# Substitutions in an antibody Fv modelled against a GntR-type protein

The target is the HTH gntR-type domain-containing protein of Actinocatenispora sera.

Target sequence: MNPDVPLYAWEQIRELIRGRVDDGTYQGKLPAEVDLAAELGVARGTVRHALTDLVAAGVLVSVRGLGYFVARNRP

Starting Fv, numbered sequentially along each chain: VH: QVQLQESGPGLVKPSQTLSLTCTVSGYSNLDGAAWNWIRQHPGKGLEWIGYILPDGSTNYNPSLKSRVTISRDTSKNQFSLKLSSVTAADTAVYYCARTTQHGSYWGQGTLVTVSS VL: DVVMTQSPLSLPVTLGQPASISCRSSQSLDKSDDDDSLEWFQQRPGQSPRLLIYGVSNRASGVPDRFSGSGSGTDFTLKISRVEAEDVGVYYCYQIGELPPTFGQGTKLEIK

Co-folded model of the target and the binder:
């Protein structure tokens, strides 16, 4: 992959959300997927992809039916 | 594999505080899940008591909330239930449960009898 | 509180035959966030509850593929394609998404 290739939409959303975690905008429970999708002007699936990647990276924790939370021991 | 084990006195006198501990093994981080207490009355159904969320906040069943405290101790990998001012109506099997993105997983249960 | 109503409450089944358990909620469980907040549990005699299905239709690890879940809105179903002797017990539906989380009354499955 050429490093100059633009990020996919979900990757841009991921970086935006990670930035909000890093700067303390999100400290506990994140907004719902649908609310983030509406705020950011993207499909809910794009937000879910970004959030799921951040869960896999240990930045967030997902609890089914209860939403996404900032992980305390994030890298 | 994560395992949950309830512990505490099996017999509690009326008006005392019921105190239970759930010990979590095979898992090093209590803020990775929601941690529940649920009870099952003899011959009856299940009743959710409350949980502590990954961010440390708690929610309690409104029917019990003035009497319930749930807390966690990450240094011991434990979370606990205190139910104050118990009566015979609080006799039940008490379960701890772990809720993640893959659903809710239950401990073994411990019978607590409230009797003079 | 969201009331979860199961039917039937007693379910005698012949070995090898299918079984179906209904769970209805007093309000829709369809949410814009995590719209799959329903779980099914099995409690065998003398044992603690065991997760069968989470998120309406996902089988938990180690659960045989003869168990399946479906539904949306207010209507949810657990199906067992071929009942085995080990399936005897009480089955509960459980919703997490609305406070307080609530359970159905249970359905007792017996071999006739």
């Amino acid at each position: 992959m050429n490093p100059d290739v633009p990020l996919y939409a979900w990757e841009q959303i991921r970086e935006l959300i990670r930035g909000r975690v890093d700067d303390g905008t999100y400290q506990g429970k994140l907004p719902a997927e649908v609310d983030l999708a509406a705020e950011l002007g993207v499909a809910r699936g794009t937000v879910r992809h970004a959030l799921t990647d951040l869960v896999a990276a240990g930045v967030l924790v997902s609890v089914r039916g209860l939403g996404y939370f900032v992980a305390r021991n994030r890298p | 594999q994560v395992q949950l084990q309830e512990s505490g006195p099996g017999l509690v006198k009326p008006s005392q505080t019921l105190s239970l501990t759930c010990t979590v093994s095979g898992y090093s981080n209590l803020d990775g899940a929601a941690w529940n207490w649920i009870r099952q009355h003899p011959g009856k159904g299940l009743e959710w008591i409350g949980y502590i969320l990954p961010d440390g906040s708690t929610n309690y069943n409104p029917s019990l909330k003035s009497r319930v405290t749930i807390s966690r101790d990450t240094s011991k990998n434990q979370f606990s239930l205190k139910l104050s001012s118990v009566t015979a109506a609080d006799t039940a099997v008490y379960y701890c449960a772990r809720t993640t993105q893959h659903g809710s997983y239950w401990g073994q249960g411990t019978l607590v009898t409230v009797s003079s | 509180d969201v009331v979860m109503t199961q039917s039937p409450l007693s379910l005698p089944v012949t070995l090898g035959q299918p079984a179906s358990i209904s769970c209805r909620s007093s309000q829709s469980l369809d949410k814009s966030d995590d719209d799959d907040s329903l779980e099914w549990f099995q409690q065998r005699p003398g044992q603690s509850p065991r997760l069968l299905i989470y998120g309406v239709s996902n089988r938990a690890s180690g659960v045989p593929d003869r168990f399946s879940g479906s539904g949306s809105g207010t209507d949810f179903t657990l199906k067992i394609s071929r009942v085995e002797a080990e399936d005897v017990g009480v089955y509960y539906c459980y919703q997490i998404g609305e406070l307080p989380p609530t359970f159905g009354q249970g359905t007792k499955l017996e071999i006739k």

All structures and outcomes here come from computation, not from an assay.

## The first loops and heavy CDR3

The first mutant is heavy Asp31Gly/light Asp33Gly. In the starting template, heavy Asp31 forms a salt bridge with target Arg72, while light Asp33 touches target Ala32 and hydrogen-bonds to the backbone of the like-charged Glu33. The pair is predicted to be severely damaging, and its binding mode is uncertain. Lost contacts or added loop flexibility could be responsible.

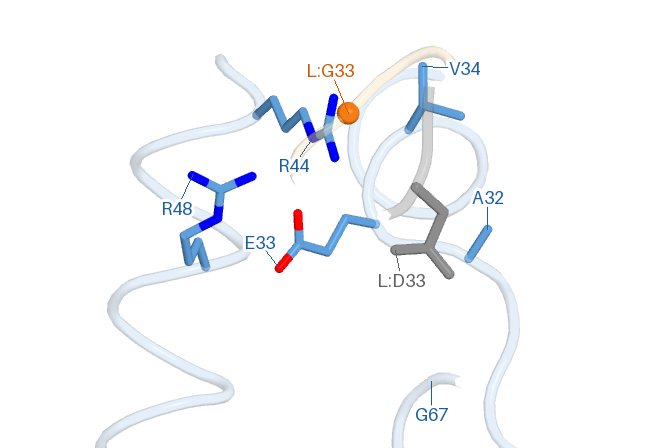
Light Asp33Gly near target Ala32 and Glu33, with the old side chain gray, the new residue orange and the target blue. In every panel, a dashed line is a polar contact in that particular model; the description keeps to bonds found in a majority of the models.

Heavy Ala34Tyr/Gln101Arg replaces an alanine grazing target Val63 and Leu66, and a glutamine whose backbone hydrogen-bonds to target Ser62 and Arg64. The mutant is predicted to bind far worse. No reliable complex emerges, perhaps because larger side chains obstruct this close approach.

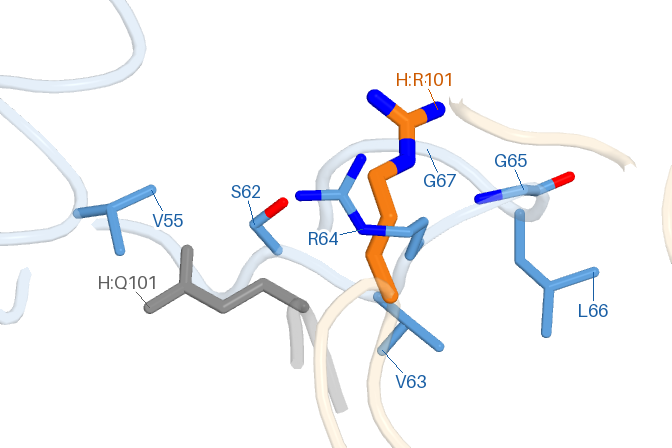
Heavy Gln101Arg beside target Ser62, Val63 and Arg64.

Heavy Asp31Glu/light Ser32Tyr lengthens the partner of target Arg72 and replaces a serine whose backbone bonds to target Arg44. Predicted binding is much worse, with no dependable geometry. Since glutamate keeps the charge, the bulky tyrosine is the likelier cause.

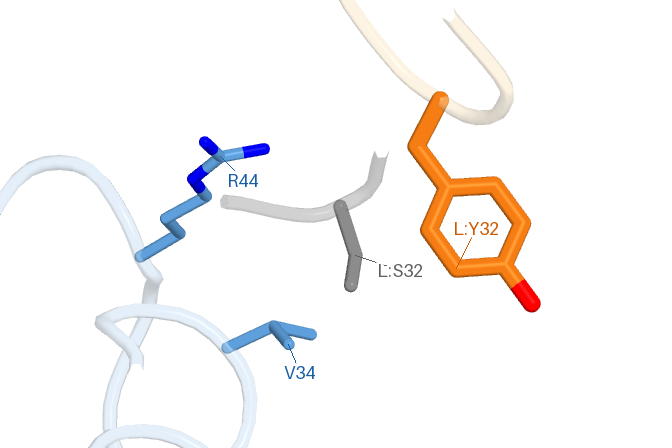
Light Ser32Tyr with target Val34 and Arg44.

In heavy Thr99Val/light Asp33Gly, the original residues meet target Val63 and target Ala32 and Glu33, respectively. The combination is predicted to be highly damaging, and its contacts are unresolved. Valine retains threonine's shape but lacks its hydroxyl, which may matter, although neither substitution is isolated.

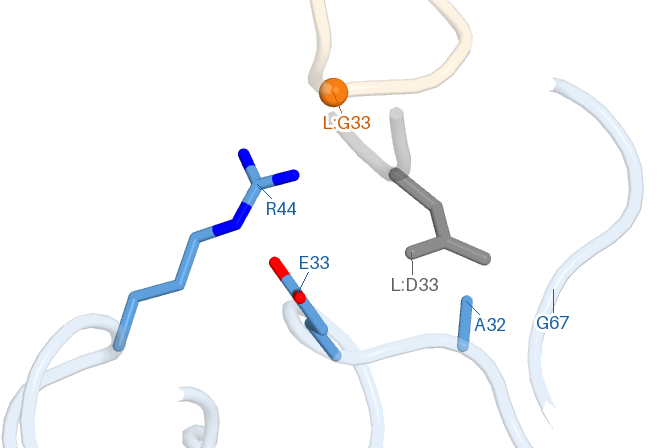
Light Asp33Gly with target Ala32, Glu33 and Arg44.

## Around target Phe69, Leu66 and Arg44

Heavy Leu53Gln/light Asp34Ser changes a leucine lying against target Phe69 and an aspartate bonded to the backbone of target Gly65. This is predicted to be tolerated, without gain, so the template stays. Glutamine still meets the ring and serine keeps the hydrogen bond, suggesting that neither contact requires its original side chain.

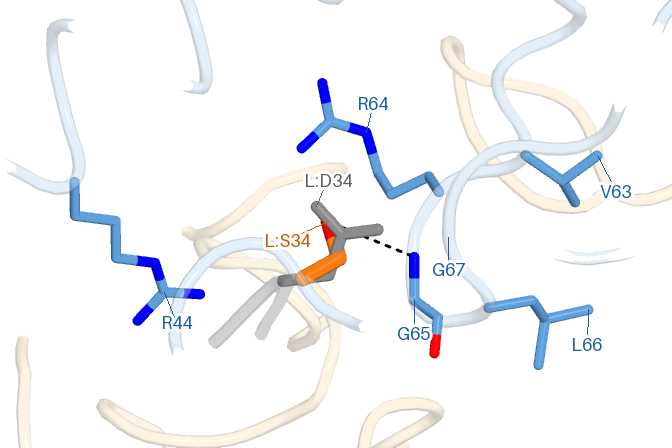
Light Asp34Ser beside target Gly65 and its neighbours.

Heavy Thr100Ser/light Ile96Asn alters a threonine paired backbone to backbone with target Arg64 and an isoleucine resting on target Leu66. The mutant is predicted to bind worse and cannot be placed reliably. Serine could make the same backbone bond, so the loss of hydrophobic surface at light 96 is a plausible cause.

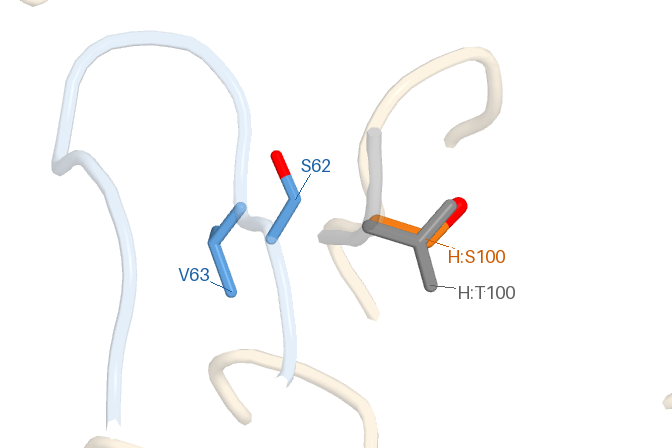
Heavy Thr100Ser near target Ser62 and Val63.

Heavy Leu53Asp/light Ser32Asp replaces the leucine on target Phe69 and the serine whose backbone meets target Arg44. The pair is predicted to be advantageous and becomes the template. Light Asp32 forms a salt bridge with target Arg44, heavy Asp53 stays against the ring, and heavy Asp55 gains a hydrogen bond to the target Lys29 backbone. These gains appear to outweigh lost hydrogen bonds to target Ser62 and Gly65 and lost contact with Ala32.

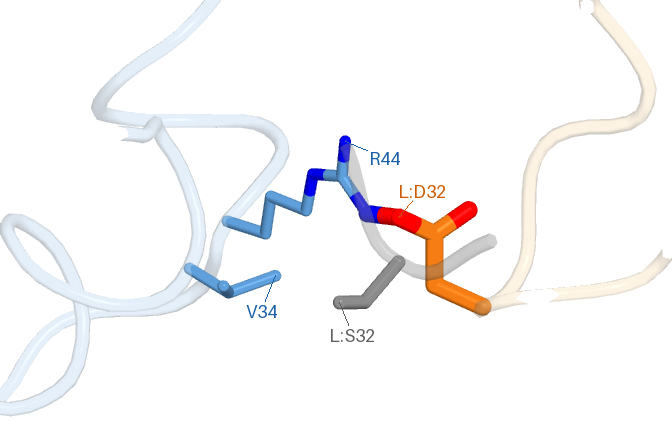
Light Ser32Asp with target Val34 and Arg44.

## Around target Arg72 and Arg64

Heavy Asp31Glu/Ser104Ile changes an aspartate that now simply rests against target Arg72 and a serine just within reach of target Arg64. The predicted effect is neutral, and neither substitution is kept. Heavy Glu31 preserves the contact and heavy Gln101 regains its backbone bond to target Ser62, but the isoleucine finds no steady partner.

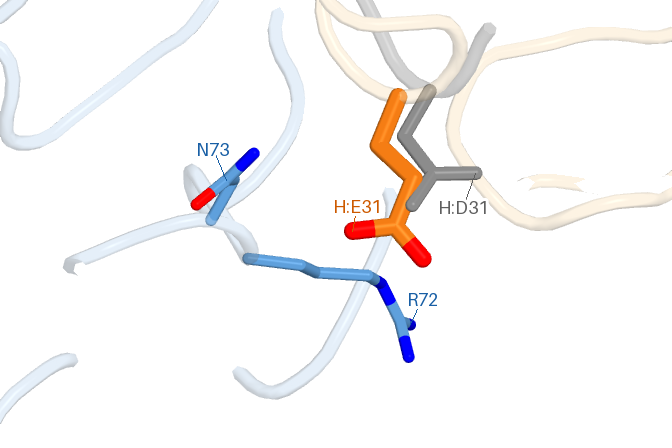
Heavy Asp31Glu beside target Arg72 and Asn73.

Heavy Pro54Tyr/light Asp32Trp removes a proline seated on target Val63 and Phe69, along with the aspartate paired with target Arg44. The mutant is predicted to bind far worse, in no well-defined orientation. Either aromatic side chain may be too large, and tryptophan also gives up a complementary charge.

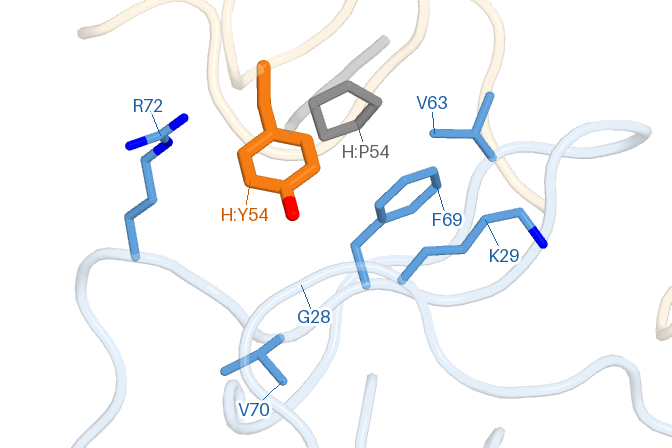
Heavy Pro54Tyr near target Val63 and Phe69.

Heavy Asp31Glu/Ser104Glu again changes the residues beside target Arg72 and Arg64. This mutant is predicted to bind better, and both substitutions enter the template. Heavy Glu31 keeps its contact, heavy Glu104 forms a salt bridge with target Arg64, and light Asp35 gains one with target Arg44. Only heavy 104 differs from the isoleucine mutant, which points to glutamate there, probably through charge pairing.

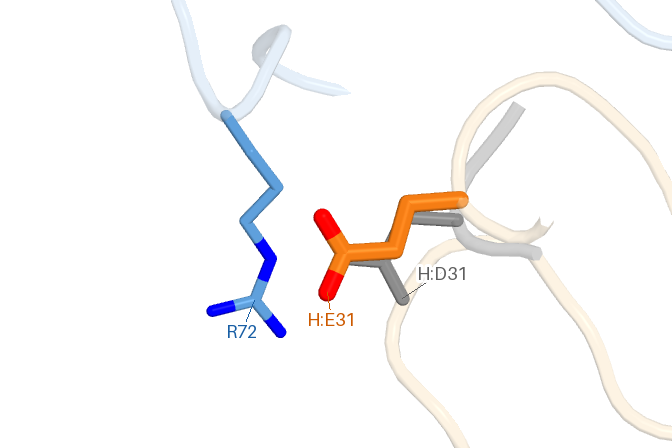
Heavy Asp31Glu with target Arg72.

## The target Val63, Leu66 and Phe69 surface

In heavy Thr99Tyr/light Ile96Gln, the outgoing threonine contacts target Val63, and the isoleucine now lies against target Arg64. The change is predicted to be strongly damaging. Contacts cannot be assigned, but crowding by tyrosine or the loss of nonpolar packing at light 96 could explain it.

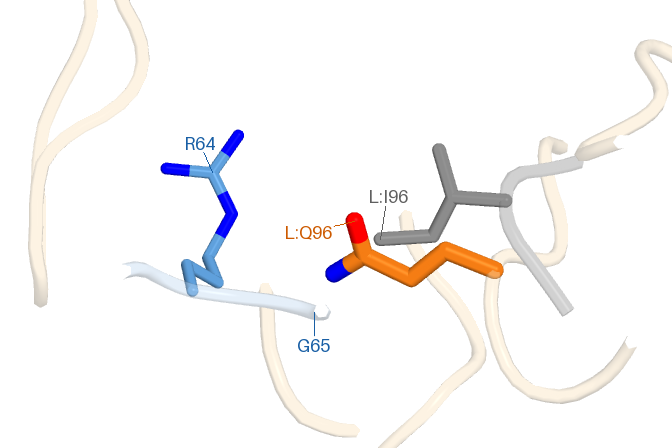
Light Ile96Gln near target Arg64 and Gly65.

Heavy Ala34Val/Asp55Pro replaces the alanine skimming target Val63 and Leu66, and an aspartate that touches target Gly28 and Phe69 and bonds to the Lys29 backbone. Much worse binding is predicted. Valine packs against target Val63, Leu66 and Phe69, while proline exchanges the Lys29 bond for a backbone bond to target Arg72. Other contacts appear too, but heavy Pro54 shifts from target Val63 to Val61, and heavy Thr100 and Gln101 lose hydrogen bonds to target Arg64. The added packing seems to come at the cost of displacing heavy CDR3.

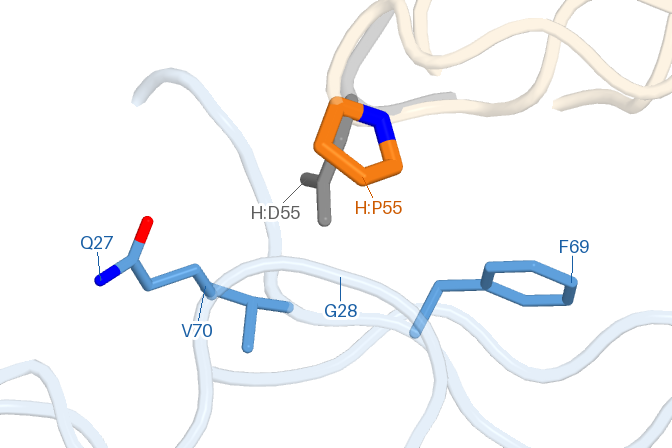
Heavy Asp55Pro beside target Gly28 and Phe69.

Heavy Pro54Ile/Gln101Tyr changes the proline on target Val63 and Phe69 and a glutamine that touches target Ser62 and hydrogen-bonds with Arg64. The pair is predicted to be very damaging, leaving the complex ill defined. Isoleucine may relax a turn that proline shapes, and tyrosine may not reproduce the amide's bonding.

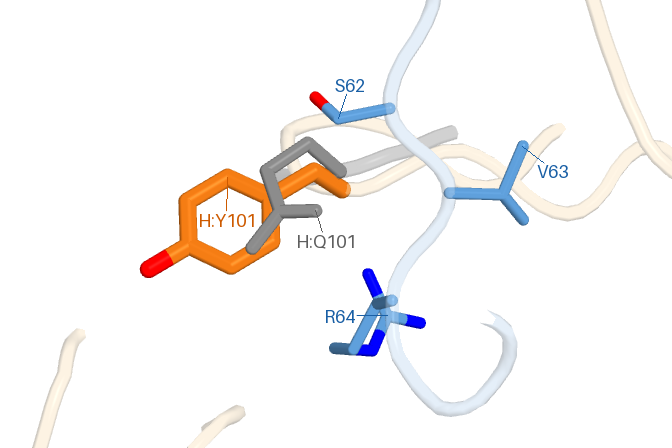
Heavy Gln101Tyr with target Ser62, Val63 and Arg64.

Heavy Tyr51Met/Gly103Trp replaces a ring lying on target Leu66 and a glycine whose backbone bonds to target Arg64. The mutant is predicted to bind far worse, with no trustworthy placement. Tryptophan may crowd the arginine's site, and methionine offers the leucine no flat face.

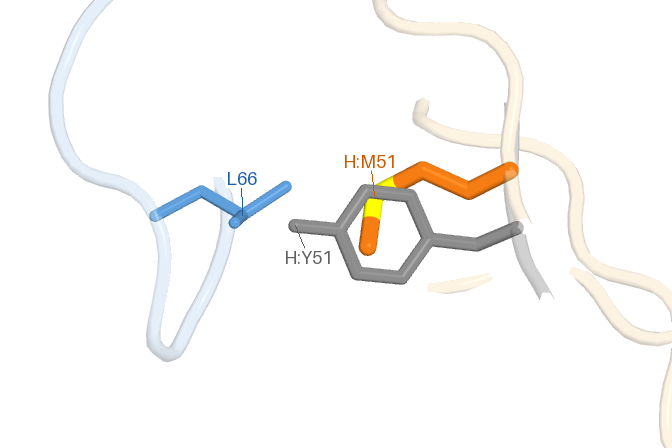
Heavy Tyr51Met beside target Leu66.

Heavy Ala34Asn/Pro54Lys alters the alanine near target Val63 and Leu66 and the proline on target Val63 and Phe69. It is predicted to be severely damaging. The geometry is uncertain, but polar and charged groups would probably shed water here without finding compensating partners.

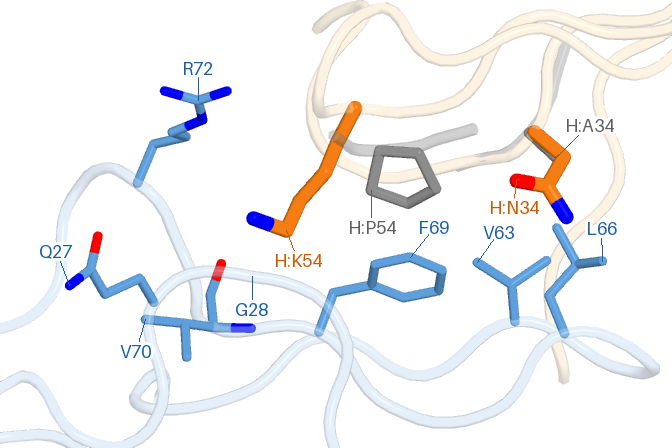
Heavy Ala34Asn/Pro54Lys around target Val63, Leu66 and Phe69.

## Heavy CDR2 and light CDR1

Heavy Asp53Asn/light Asp35His changes the aspartates that contact target Phe69 and pair with target Arg44, respectively. Predicted binding is far worse. Asparagine stays on the ring, histidine only brushes the arginine, and heavy Gln101 loses a backbone bond to target Arg64, while light Ile96 gains contact with target Gly65. Reduced negative charge opposite an arginine-rich surface is a possible reason.

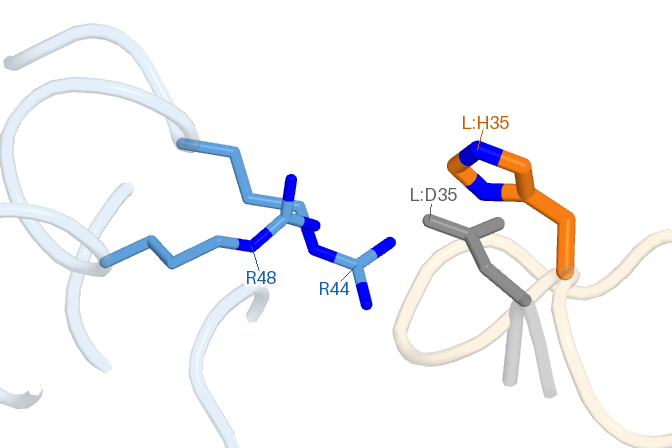
Light Asp35His near target Arg44 and Arg48.

Heavy Ser57Asp/light Asp33Gly replaces a serine with no stable target contact and an aspartate now only marginally touching target Val34 and Arg44. The pair is predicted to be advantageous and is carried forward. Neither new residue makes a firm contact, and light Asp35 loses its salt bridge to target Arg44, so the contacts do not explain the gain. The earlier losses involving light Asp33Gly may reflect its accompanying substitutions or the different template.

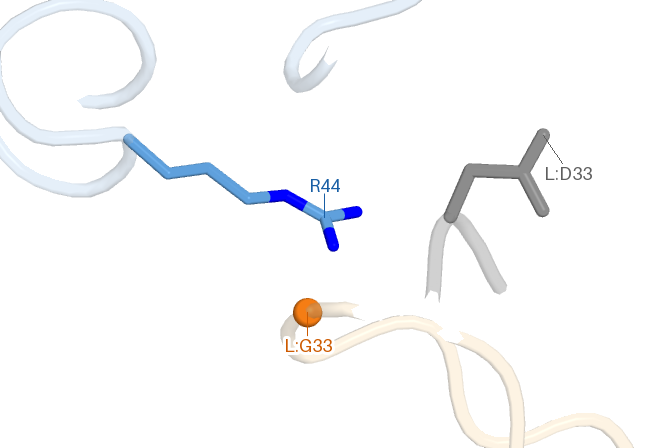
Light Asp33Gly beside target Arg44.

## The whole interface

The best design carries heavy Asp31Glu/Leu53Asp/Ser57Asp/Ser104Glu and light Ser32Asp/Asp33Gly. It is predicted to bind far better than the starting Fv, with moderate confidence in the modelled interface.

Final sequence: VH: QVQLQESGPGLVKPSQTLSLTCTVSGYSNLEGAAWNWIRQHPGKGLEWIGYIDPDGDTNYNPSLKSRVTISRDTSKNQFSLKLSSVTAADTAVYYCARTTQHGEYWGQGTLVTVSS VL: DVVMTQSPLSLPVTLGQPASISCRSSQSLDKDGDDDSLEWFQQRPGQSPRLLIYGVSNRASGVPDRFSGSGSGTDFTLKISRVEAEDVGVYYCYQIGELPPTFGQGTKLEIK

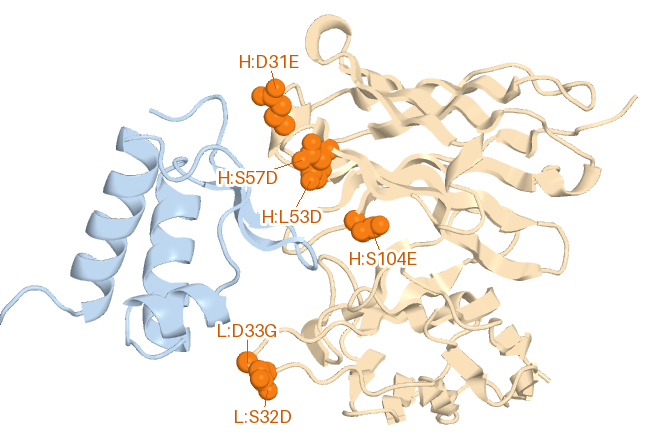
The final complex, with the target pale blue, the binder pale orange and substituted side chains as orange spheres.

The predictions favor acidic side chains facing the target's arginines. Heavy Glu104 and light Glu39 pair with target Arg64, against which light Tyr54 and Ile96 also pack. Heavy Asp55 pairs with target Arg72, alongside heavy Glu31, and light Asp34 with target Arg48. Light Asp32 faces target Arg44 but ends with only a backbone hydrogen bond, so overall charge may matter more than any fixed pairing there.

Over target Val63, Leu66 and Phe69, the predictions favor a compact Ala34, Pro54 and Thr99 and an aromatic Tyr51 in the heavy chain, while heavy 53 accepts polar residues. They also favor preserving the hydrogen bonds from heavy Thr100, Gln101 and Gly103 to target Arg64 and, for Gln101, Ser62. Although the evidence comes from paired substitutions, they argue against added bulk at heavy 34, 54, 99, 101 and 103, aromatics at light 32, amides at light 96, and removing the charges of heavy Asp53 and light Asp35 together.